A phenylalanine on a loop marks one end of the binding site on this target, an acyl-CoA thioesterase from Actinomycetes. The site continues along a strand and onto a neighboring helix, and the design that meets it is a 64-residue minibinder.

Target sequence: MAFEAQIPMRWGDMDTYGHINNAVFVTYLEQARVAAFASRPTDQTGNRMLSSGIVVVEHTIRYRRQVPFSSTPLRAVLWIGEVKSASYTTHYELWNDSAQPPELAATASTILAPINFETGRPRRLTPEEREYLLSFTAPEGSD

Starting binder sequence: GEFTVRLRLSRNADGRWVLTITVDGRPLSEREDRDPFELQKRMSGSEALLEALENAAAAQAAAN

Structure prediction before any mutation:
């Protein structure tokens, strides 16, 4: 099941024209991931899985509509698309719920991988990590 | 209109880490760092993307 989060807009996120600065959207993607993966279980060694050595390899953000600043939070819908042996892709929809009807402001994807930066080498995802990630399925009607 | 931004971390032939930012497939910035955590920091914050988008807007205005 896809994850939903309410992401408060901060006054400082606004540009001089009263819209959320497009550059800030990458920080909203991070907030959505932190919220979604807060439920991740402890692995076999007692460590919370997917916590250490997970790096962002790529963000892709498609900006569709500007978002005016509002006290209504931005609604993030997040799911996992692909889980490969040593990477996974998080997908997002960012909705402006202050619009009537609600508007899809942006779509995005983030590729994440467990990479040791000192060696440059990835590790494989464990079966438990894969099972957890695969629990975040696309919203109804998206596949 | 709509547009697409990509921020991509890659490793070049020399083993250094590189952050590339593109808009609609057009490369706008490329930054190497010996410390890959600095590039991760730039991917998580808004500053790198803000600079890239502002530079793209300035280049378009100058071309007109």
């Amino acid at each position: 099941m896809a994850f939903e989060a309410q992401i408060p807009m901060r006054w400082g996120d606004m540009d001089t024209y009263g819209h959320i600065n497009n550059a800030v959207f990458v920080t909203y993607l991070e907030q959505a991931r932190v919220a979604a993966f807060a439920s991740r279980p402890t692995d076999q060694t007692g460590n919370r899985m997917l916590s250490s050595g997970i790096v962002v390899v790529e963000h892709t953000i498609r900006y569709r509509r500007q978002v005016p600043f509002s006290s209504t939070p931005l609604r993030a819908v997040l799911w996992i698309g692909e889980v490969k042996s040593a990477s996974y892709t998080t997908h997002y929809e960012l909705w402006n719920d202050s619009a009537q009807p609600p508007e899809l402001a942006a779509t995005a994807s983030t590729i994440l991988a467990p990479i040791n930066f000192e060696t440059g080498r990835p590790r494989r995802l464990t079966p438990e990590e894969r099972e957890y990630l695969l629990s975040f399925t696309a919203p109804e009607g998206s596949d | 209109g709509e547009f697409t931004v990509r921020l991509r971390l890659s490793r070049n032939a020399d083993g250094r880490w590189v952050l590339t930012i593109t808009v609609d497939g057009r490369p706008l910035s490329e930054r190497e760092d010996r410390d890959p955590f600095e590039l991760q920091k730039r991917m998580s914050g808004s500053e790198a993307l803000l600079e890239a988008l502002e530079n793209a807007a300035a280049a378009q205005a100058a071309a007109n």

Every structure and outcome here comes from computation, and none from measurement. Each candidate edits the working design, meaning the best binder so far. Residues belong to the binder unless identified as the target's.

## Candidate 1

Q40 rests against target V55, V56 and F117 and hydrogen-bonds to that V56's backbone, while M43 touches target V56 and E58. In what direction, if any, would Q to M at position 40 and M to Q at position 43 move binding?

Downward, by prediction. M40 keeps only target V56, and Q43 has no steady partner. Methionine cannot replace the amide's hydrogen bond, which may contribute.

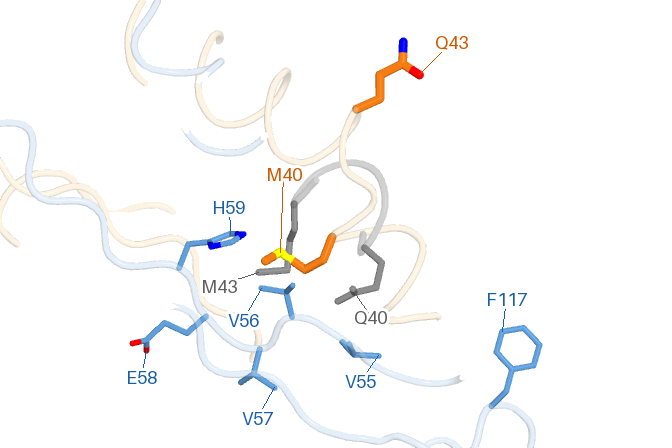
Q to M at position 40 and M to Q at position 43, with old side chains gray, new ones orange, and target residues, including V56 and E58, blue. Throughout, dashed lines are the polar contacts of just the one model drawn; some don't hold up in repeat predictions, and the text doesn't count them.

## Candidate 2

W17 lies against target I115, and both it and F37 touch target F117. Do W to H at position 17 and F to Y at position 37 compromise binding?

No, predicted binding roughly matches the working design's, which stays in place. Neither new ring holds a steady contact, suggesting that this aromatic packing is dispensable.

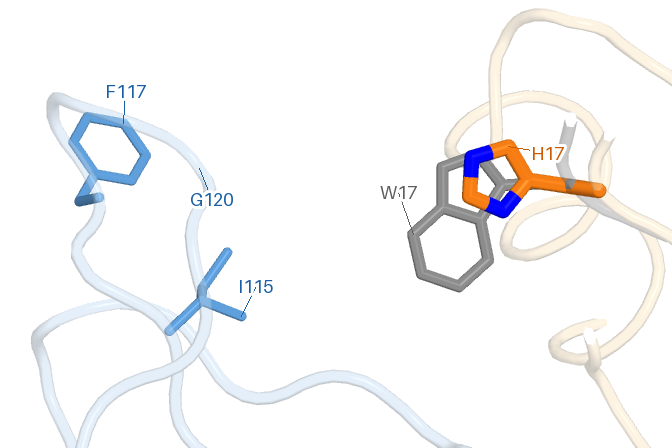
W to H at position 17, near target I115 and F117.

## Candidate 3

W17 meets target I115 and F117, and Q40 bonds to the backbone of target V56. Would W to Y at position 17 with Q to P at position 40 mature affinity?

No, predicted affinity erodes sharply. Y17 grazes target G120, and P40 retains only target V55. Proline cannot donate the hydrogen bond and may distort the binder's first helix.

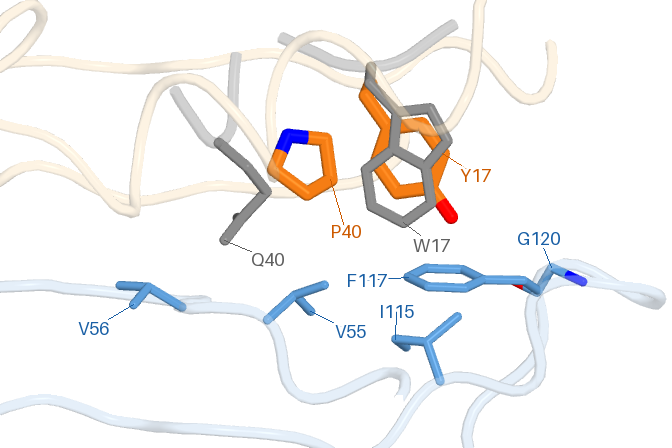
Q to P at position 40 and W to Y at position 17, near target V56 and F117.

## Candidate 4

The edits are L to V at positions 7 and 9, Q to N at position 40 and L to T at position 49. The old residues' target partners include H59, V57, V56 and A23, respectively. Is affinity gained or lost?

Much is predicted to be lost. The hydrogen bonds survive, but both valines lose their packing, N40 packs only against target V55, and T49 skims target V26. Hydrogen bonds alone seem insufficient.

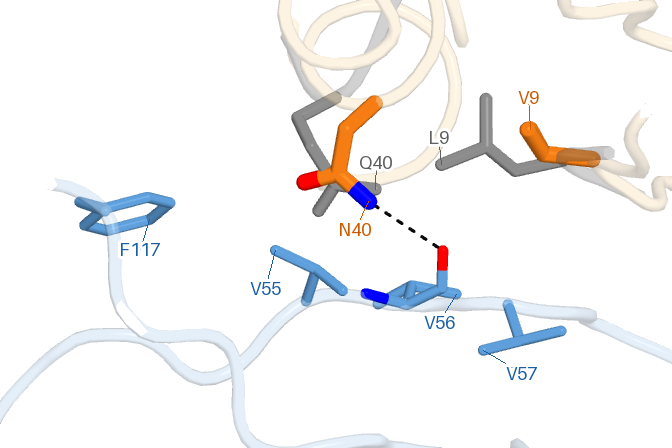
Q to N at position 40 and L to V at position 9, near target V56 and V57.

## Candidate 5

R11 brushes target T119 and G120, and L49 sits on target A23. With R to Y at position 11 and L to I at position 49, is the binder stronger or weaker?

Neither; it is modelled as comparable, and the edits are not kept. Y11 finds no lasting partner, while I49 meets target A23 and V26, apparently an adequate hydrophobic substitute.

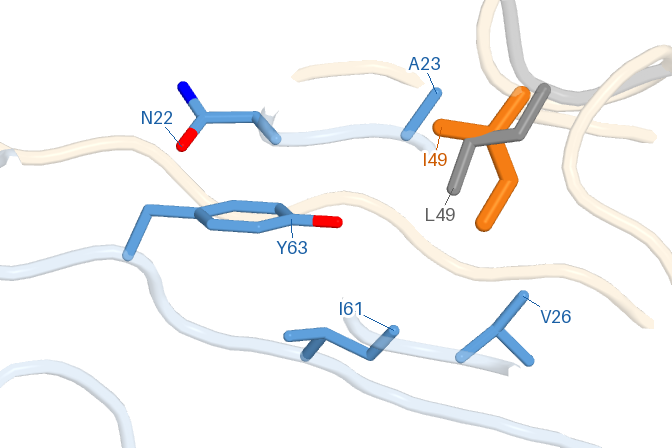
L to I at position 49, near target A23 and V26.

## Candidate 6

L7 packs against target H59, and L9 against target V57 and F117; S44 and L53 only skim the target's helix. Are L to R at position 7, L to M at position 9, S to A at position 44 and L to I at position 53 likely to harm binding?

Yes, harm is predicted. Backbone pairing persists, but R7 loses packing with target H59 and M9 with target V57, a plausible cause. A44 and I53 offer little contact in return.

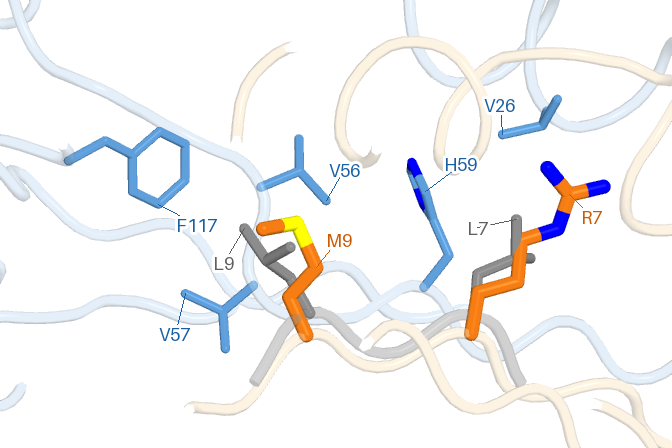
L to M at position 9 and L to R at position 7, near target V57 and H59.

## Candidate 7

L7 leans on target H59, and Q40 reaches target V55, V56 and F117. Which way, if any, would L to R at position 7 and Q to S at position 40 move binding?

Steeply downward, in the prediction. R7 keeps only its backbone bond, S40 seems too short to replace glutamine, and L49 and L50 come off target A23.

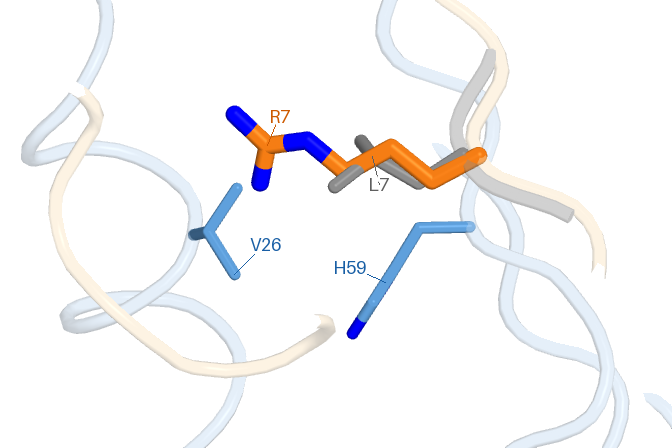
L to R at position 7, near target V26 and H59.

## Candidate 8

W17 and F37 share target F117, with W17 also on target I115. Do W to F at position 17 and F to L at position 37 compromise binding?

No, computed binding is about level, and the working design stands. Neither replacement engages the target steadily, again suggesting that these positions contribute little.

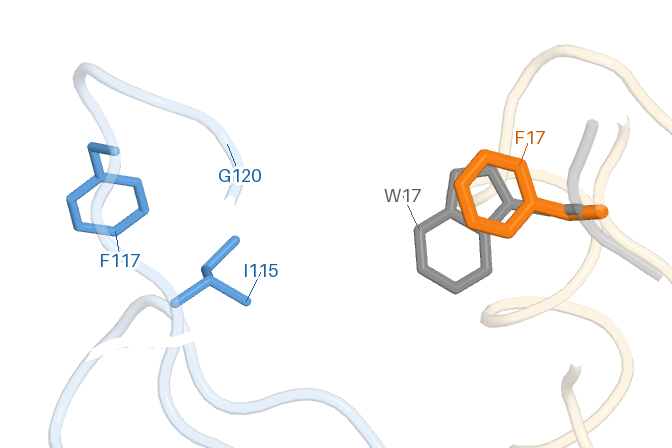
W to F at position 17, near target I115 and F117.

## Candidate 9

E2 forms salt bridges with target R62 and R64, L7 and L9 cover target H59 and V57, and S46 touches target A23 and V24. Would E to D at position 2, L to M at position 7, L to F at position 9 and S to A at position 46 mature affinity?

No, predicted affinity stays flat, so none is adopted. D2 bridges only to target R62, but all the replacements preserve their predecessors' packing, which may explain the tolerance.

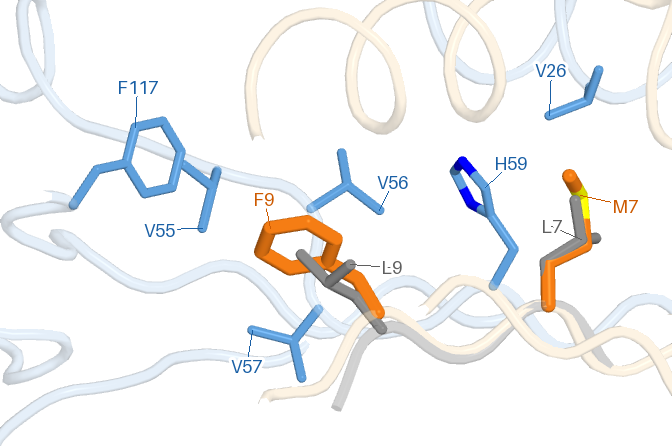
L to F at position 9 and L to M at position 7, near target V57, H59 and F117.

## Candidate 10

L7 contacts target H59, and F37 contacts target F117. Does a variant with L to E at position 7 and F to W at position 37 gain or lose affinity?

It is predicted to lose affinity. W37 adds target V55, but E7 keeps only the backbone bond to target H59. A charged side chain probably replaces leucine poorly here.

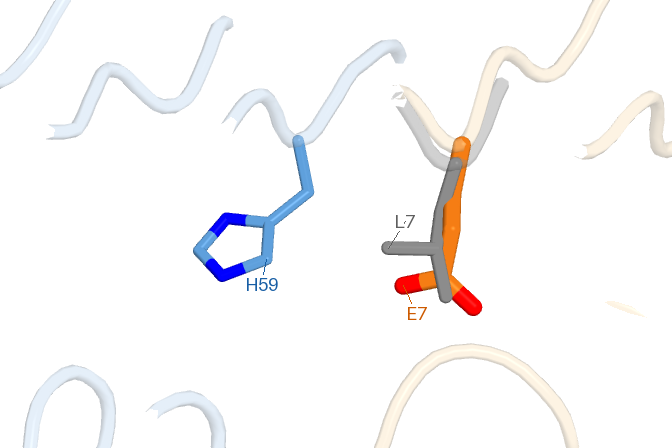
L to E at position 7, beside target H59.

## Candidate 11

F3 holds target Y63 by packing and a backbone bond, while L53 hardly reaches target N22 and A23. Would F to L at position 3 and L to F at position 53 give a stronger or weaker binder?

Neither, by prediction, and the working design is unchanged. L3 preserves both interactions, so a ring seems unnecessary there. F53 settles against target N22 and A23 without evident benefit.

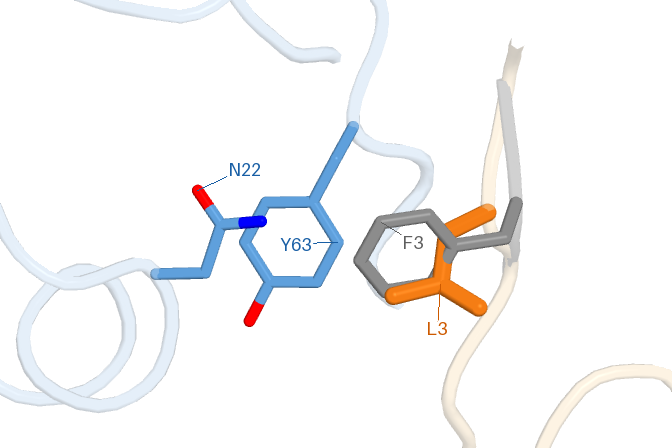
F to L at position 3, near target N22 and Y63.

## Candidate 12

M43 touches target V56 and E58, and S46, in the binder's second helix, touches target A23 and V24. Are M to I at position 43 and S to P at position 46 likely to be harmful?

No, they are predicted to help, and both enter the working design. I43 rests on target V56, and P46 on target A23 and T27. Isoleucine may suit the hydrophobic valine and proline may steady the start of its helix, but their effects cannot be separated.

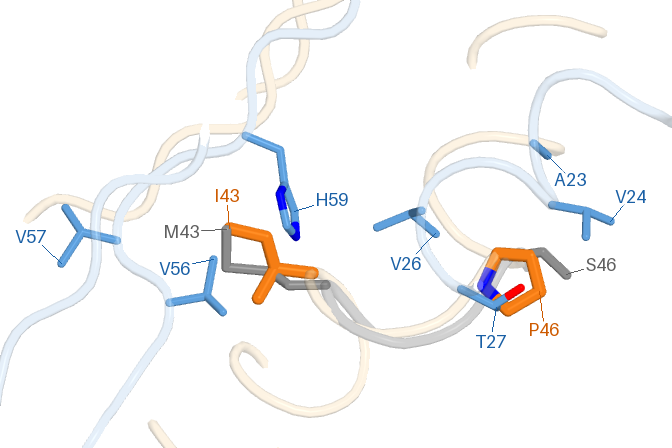
M to I at position 43 and S to P at position 46, near target A23, T27 and V56.

## Candidate 13

F3 and L7 meet target Y63 and H59, while R6 and R8 form salt bridges with target E58. Where would F to Y at position 3, R to E at position 6, L to Y at position 7 and R to K at position 8 move binding?

Downward, as modelled. Y3 gains a hydrogen bond to target N22 and Y7 reaches target V26, but the salt bridges vanish. E6 also puts negative charge beside target E58, so electrostatics may outweigh the gains.

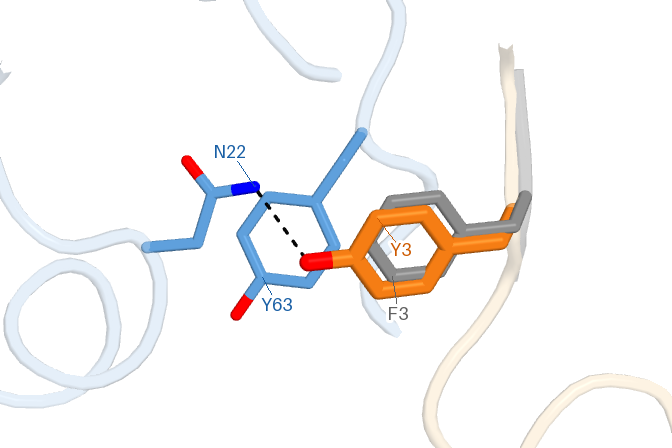
F to Y at position 3, near target N22 and Y63.

## Candidate 14

E2 pairs with target R62 and R64, and R8 with target E58; R11 grazes target T119 and G120, and G45 target V26. Do E to D at position 2, R to N at position 8, R to G at position 11 and G to L at position 45 compromise binding?

Yes, severely, in the prediction. D2 loses the bridge to target R64, and N8 offers target E58 only a hydrogen bond. G11 and L45 make little or no contact, though adding glycine to a strand and removing it from a loop could strain the fold.

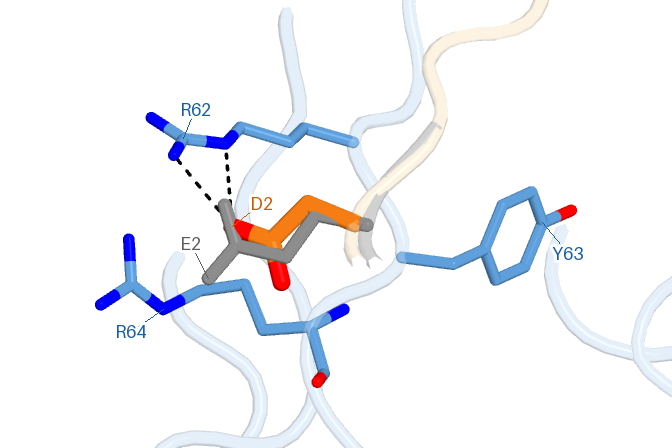
E to D at position 2, near target R62 and R64.

## Candidate 15

V23 and K41 have no steady target partners, S44 skims target V26, T27, E30 and V56, and L50 sits on target A23. Would V to R at position 23, K to R at position 41, S to N at position 44 and L to N at position 50 mature affinity?

Yes, predicted affinity improves, and all four are carried forward. N44 packs against target V56, and N50 keeps target A23 while hydrogen-bonding to target N21. V5 also gains target I61. The arginines hold no steady contact, making the asparagines plausible contributors, though no edit is tested alone.

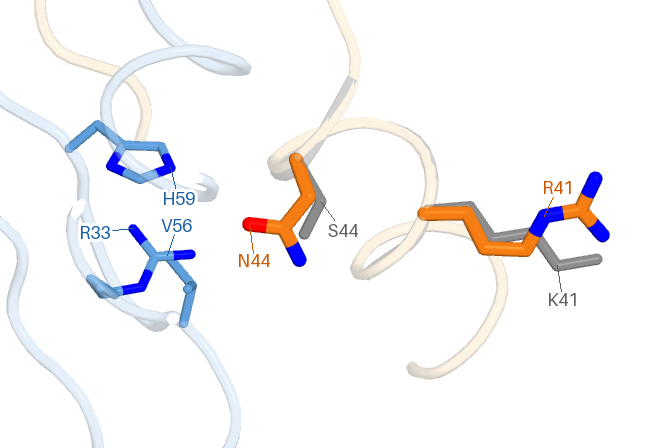
S to N at position 44 and K to R at position 41, near target R33, V56 and H59.

## Candidate 16

F3 lies on target Y63, and Q40 bonds to the backbone of target V56. Is affinity gained or lost with F to H at position 3 and Q to E at position 40?

A loss is predicted. H3 preserves its contacts, whereas E40 keeps target V55 and F117 but loses the bond. The likely reason is that charged glutamate, though similar in size, lacks glutamine's hydrogen-bond donor.

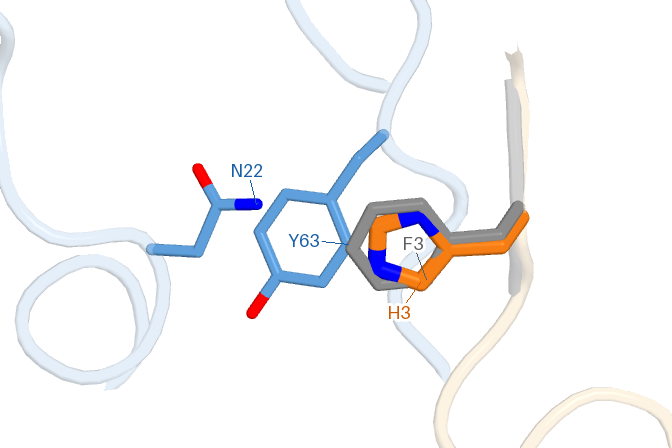
F to H at position 3, near target N22 and Y63.

## Candidate 17

P36 touches target F117, and A59 has no steady contact. Would P to F at position 36 and A to E at position 59 make the binder stronger or weaker?

Neither; computed binding is comparable, and neither edit is retained. F36 moves to target V55, perhaps trading one hydrophobic contact for another, while E59 stays unengaged.

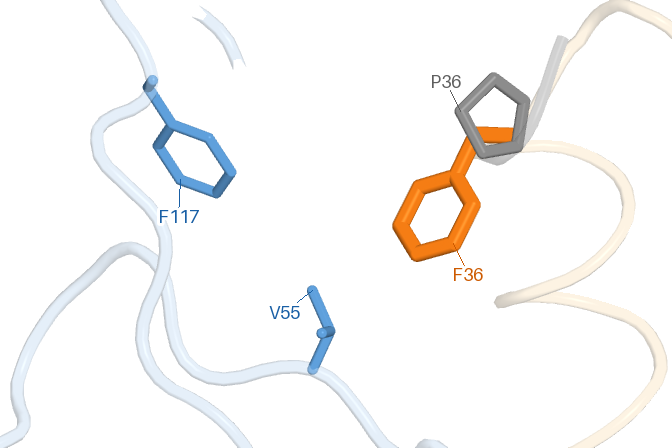
P to F at position 36, near target V55 and F117.

## Candidate 18

The edits are E to Q at position 2, V to W at position 5, L to D at position 7 and Q to V at position 40. The old residues' target partners include R62, I61, H59 and V56, respectively. Is harm to binding likely?

Yes, great harm is predicted. The binder cannot be placed reliably, so contacts cannot explain the result. Added bulk and altered charge along the pairing strand are possible causes, as is losing the glutamine at position 40.

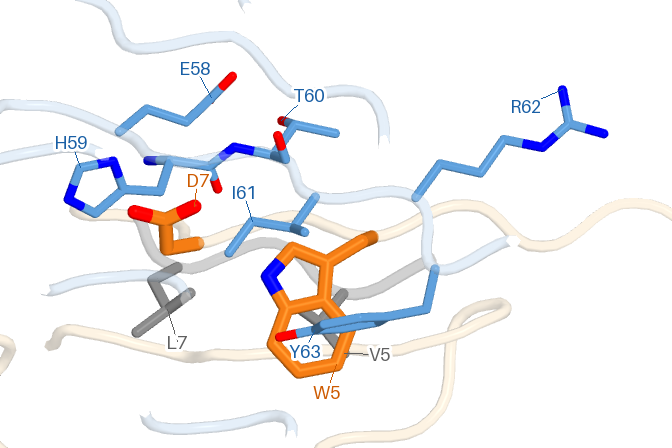
V to W at position 5 and L to D at position 7, laid onto the earlier design's pose near target H59, I61 and Y63.

## Candidate 19

L7 rests on target H59, and L49 on target A23. In what direction, if any, would L to F at position 7 and L to V at position 49 move binding?

Far downward, by prediction. Both replacements keep their partners, although V5 loses packing with target I61 and N44 shifts from target V56 to target E30. These modest changes do not readily explain so large a drop.

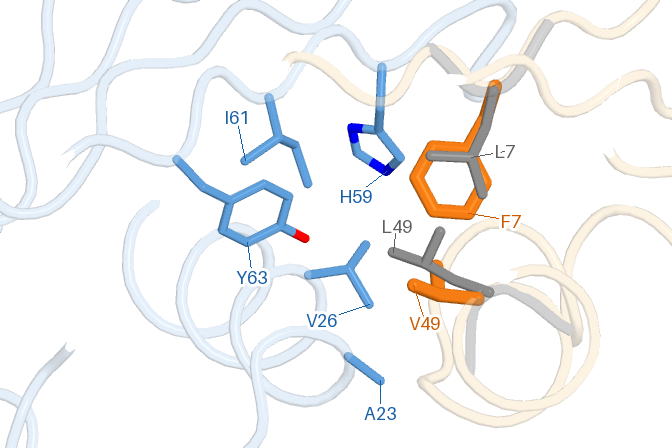
L to F at position 7 and L to V at position 49, near target A23 and H59.

## What this target wants

The best design overall is candidate 15, which includes the edits of candidate 12. It is predicted to bind better than the start, with a confidently modelled interface.

Final binder sequence: GEFTVRLRLSRNADGRWVLTITRDGRPLSEREDRDPFELQRRINGPEALNEALENAAAAQAAAN

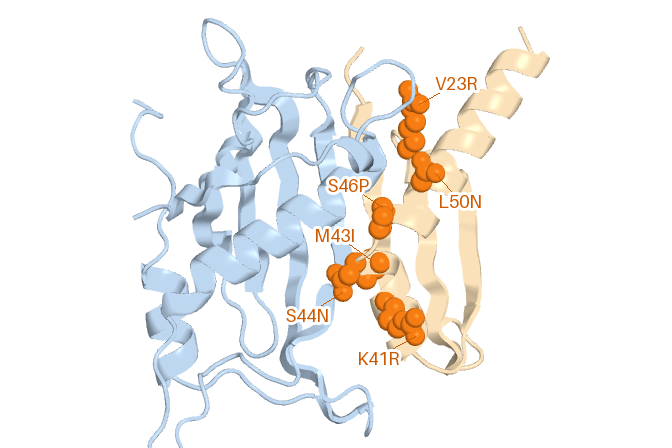
The final complex, with the target pale blue, the binder pale orange and side chains that differ from the start as orange spheres.

The predictions favor a binder strand whose positions 3, 5, 7 and 9 pair backbone to backbone with target Y63, I61, H59 and V57 and add hydrophobic packing. Position 7 appears selective: leucine or methionine fits, while every other replacement occurs in a poorer candidate, always alongside other edits. Charges are best kept complementary, with E2 facing target R62 and R64, and R6 and R8 facing target E58.

In the helices, the predictions favor glutamine at position 40, which both packs and donates a hydrogen bond to the backbone of target V56. They also favor, as parts of combined edits, I43 and N44 against that valine, and P46 and N50 near target A23, with leucine or isoleucine at position 49. Positions 17, 36 and 37 seem more forgiving. The changes to avoid are replacing Q40, putting charge at position 7, shortening the strand's leucines and giving up the salt bridges to target E58.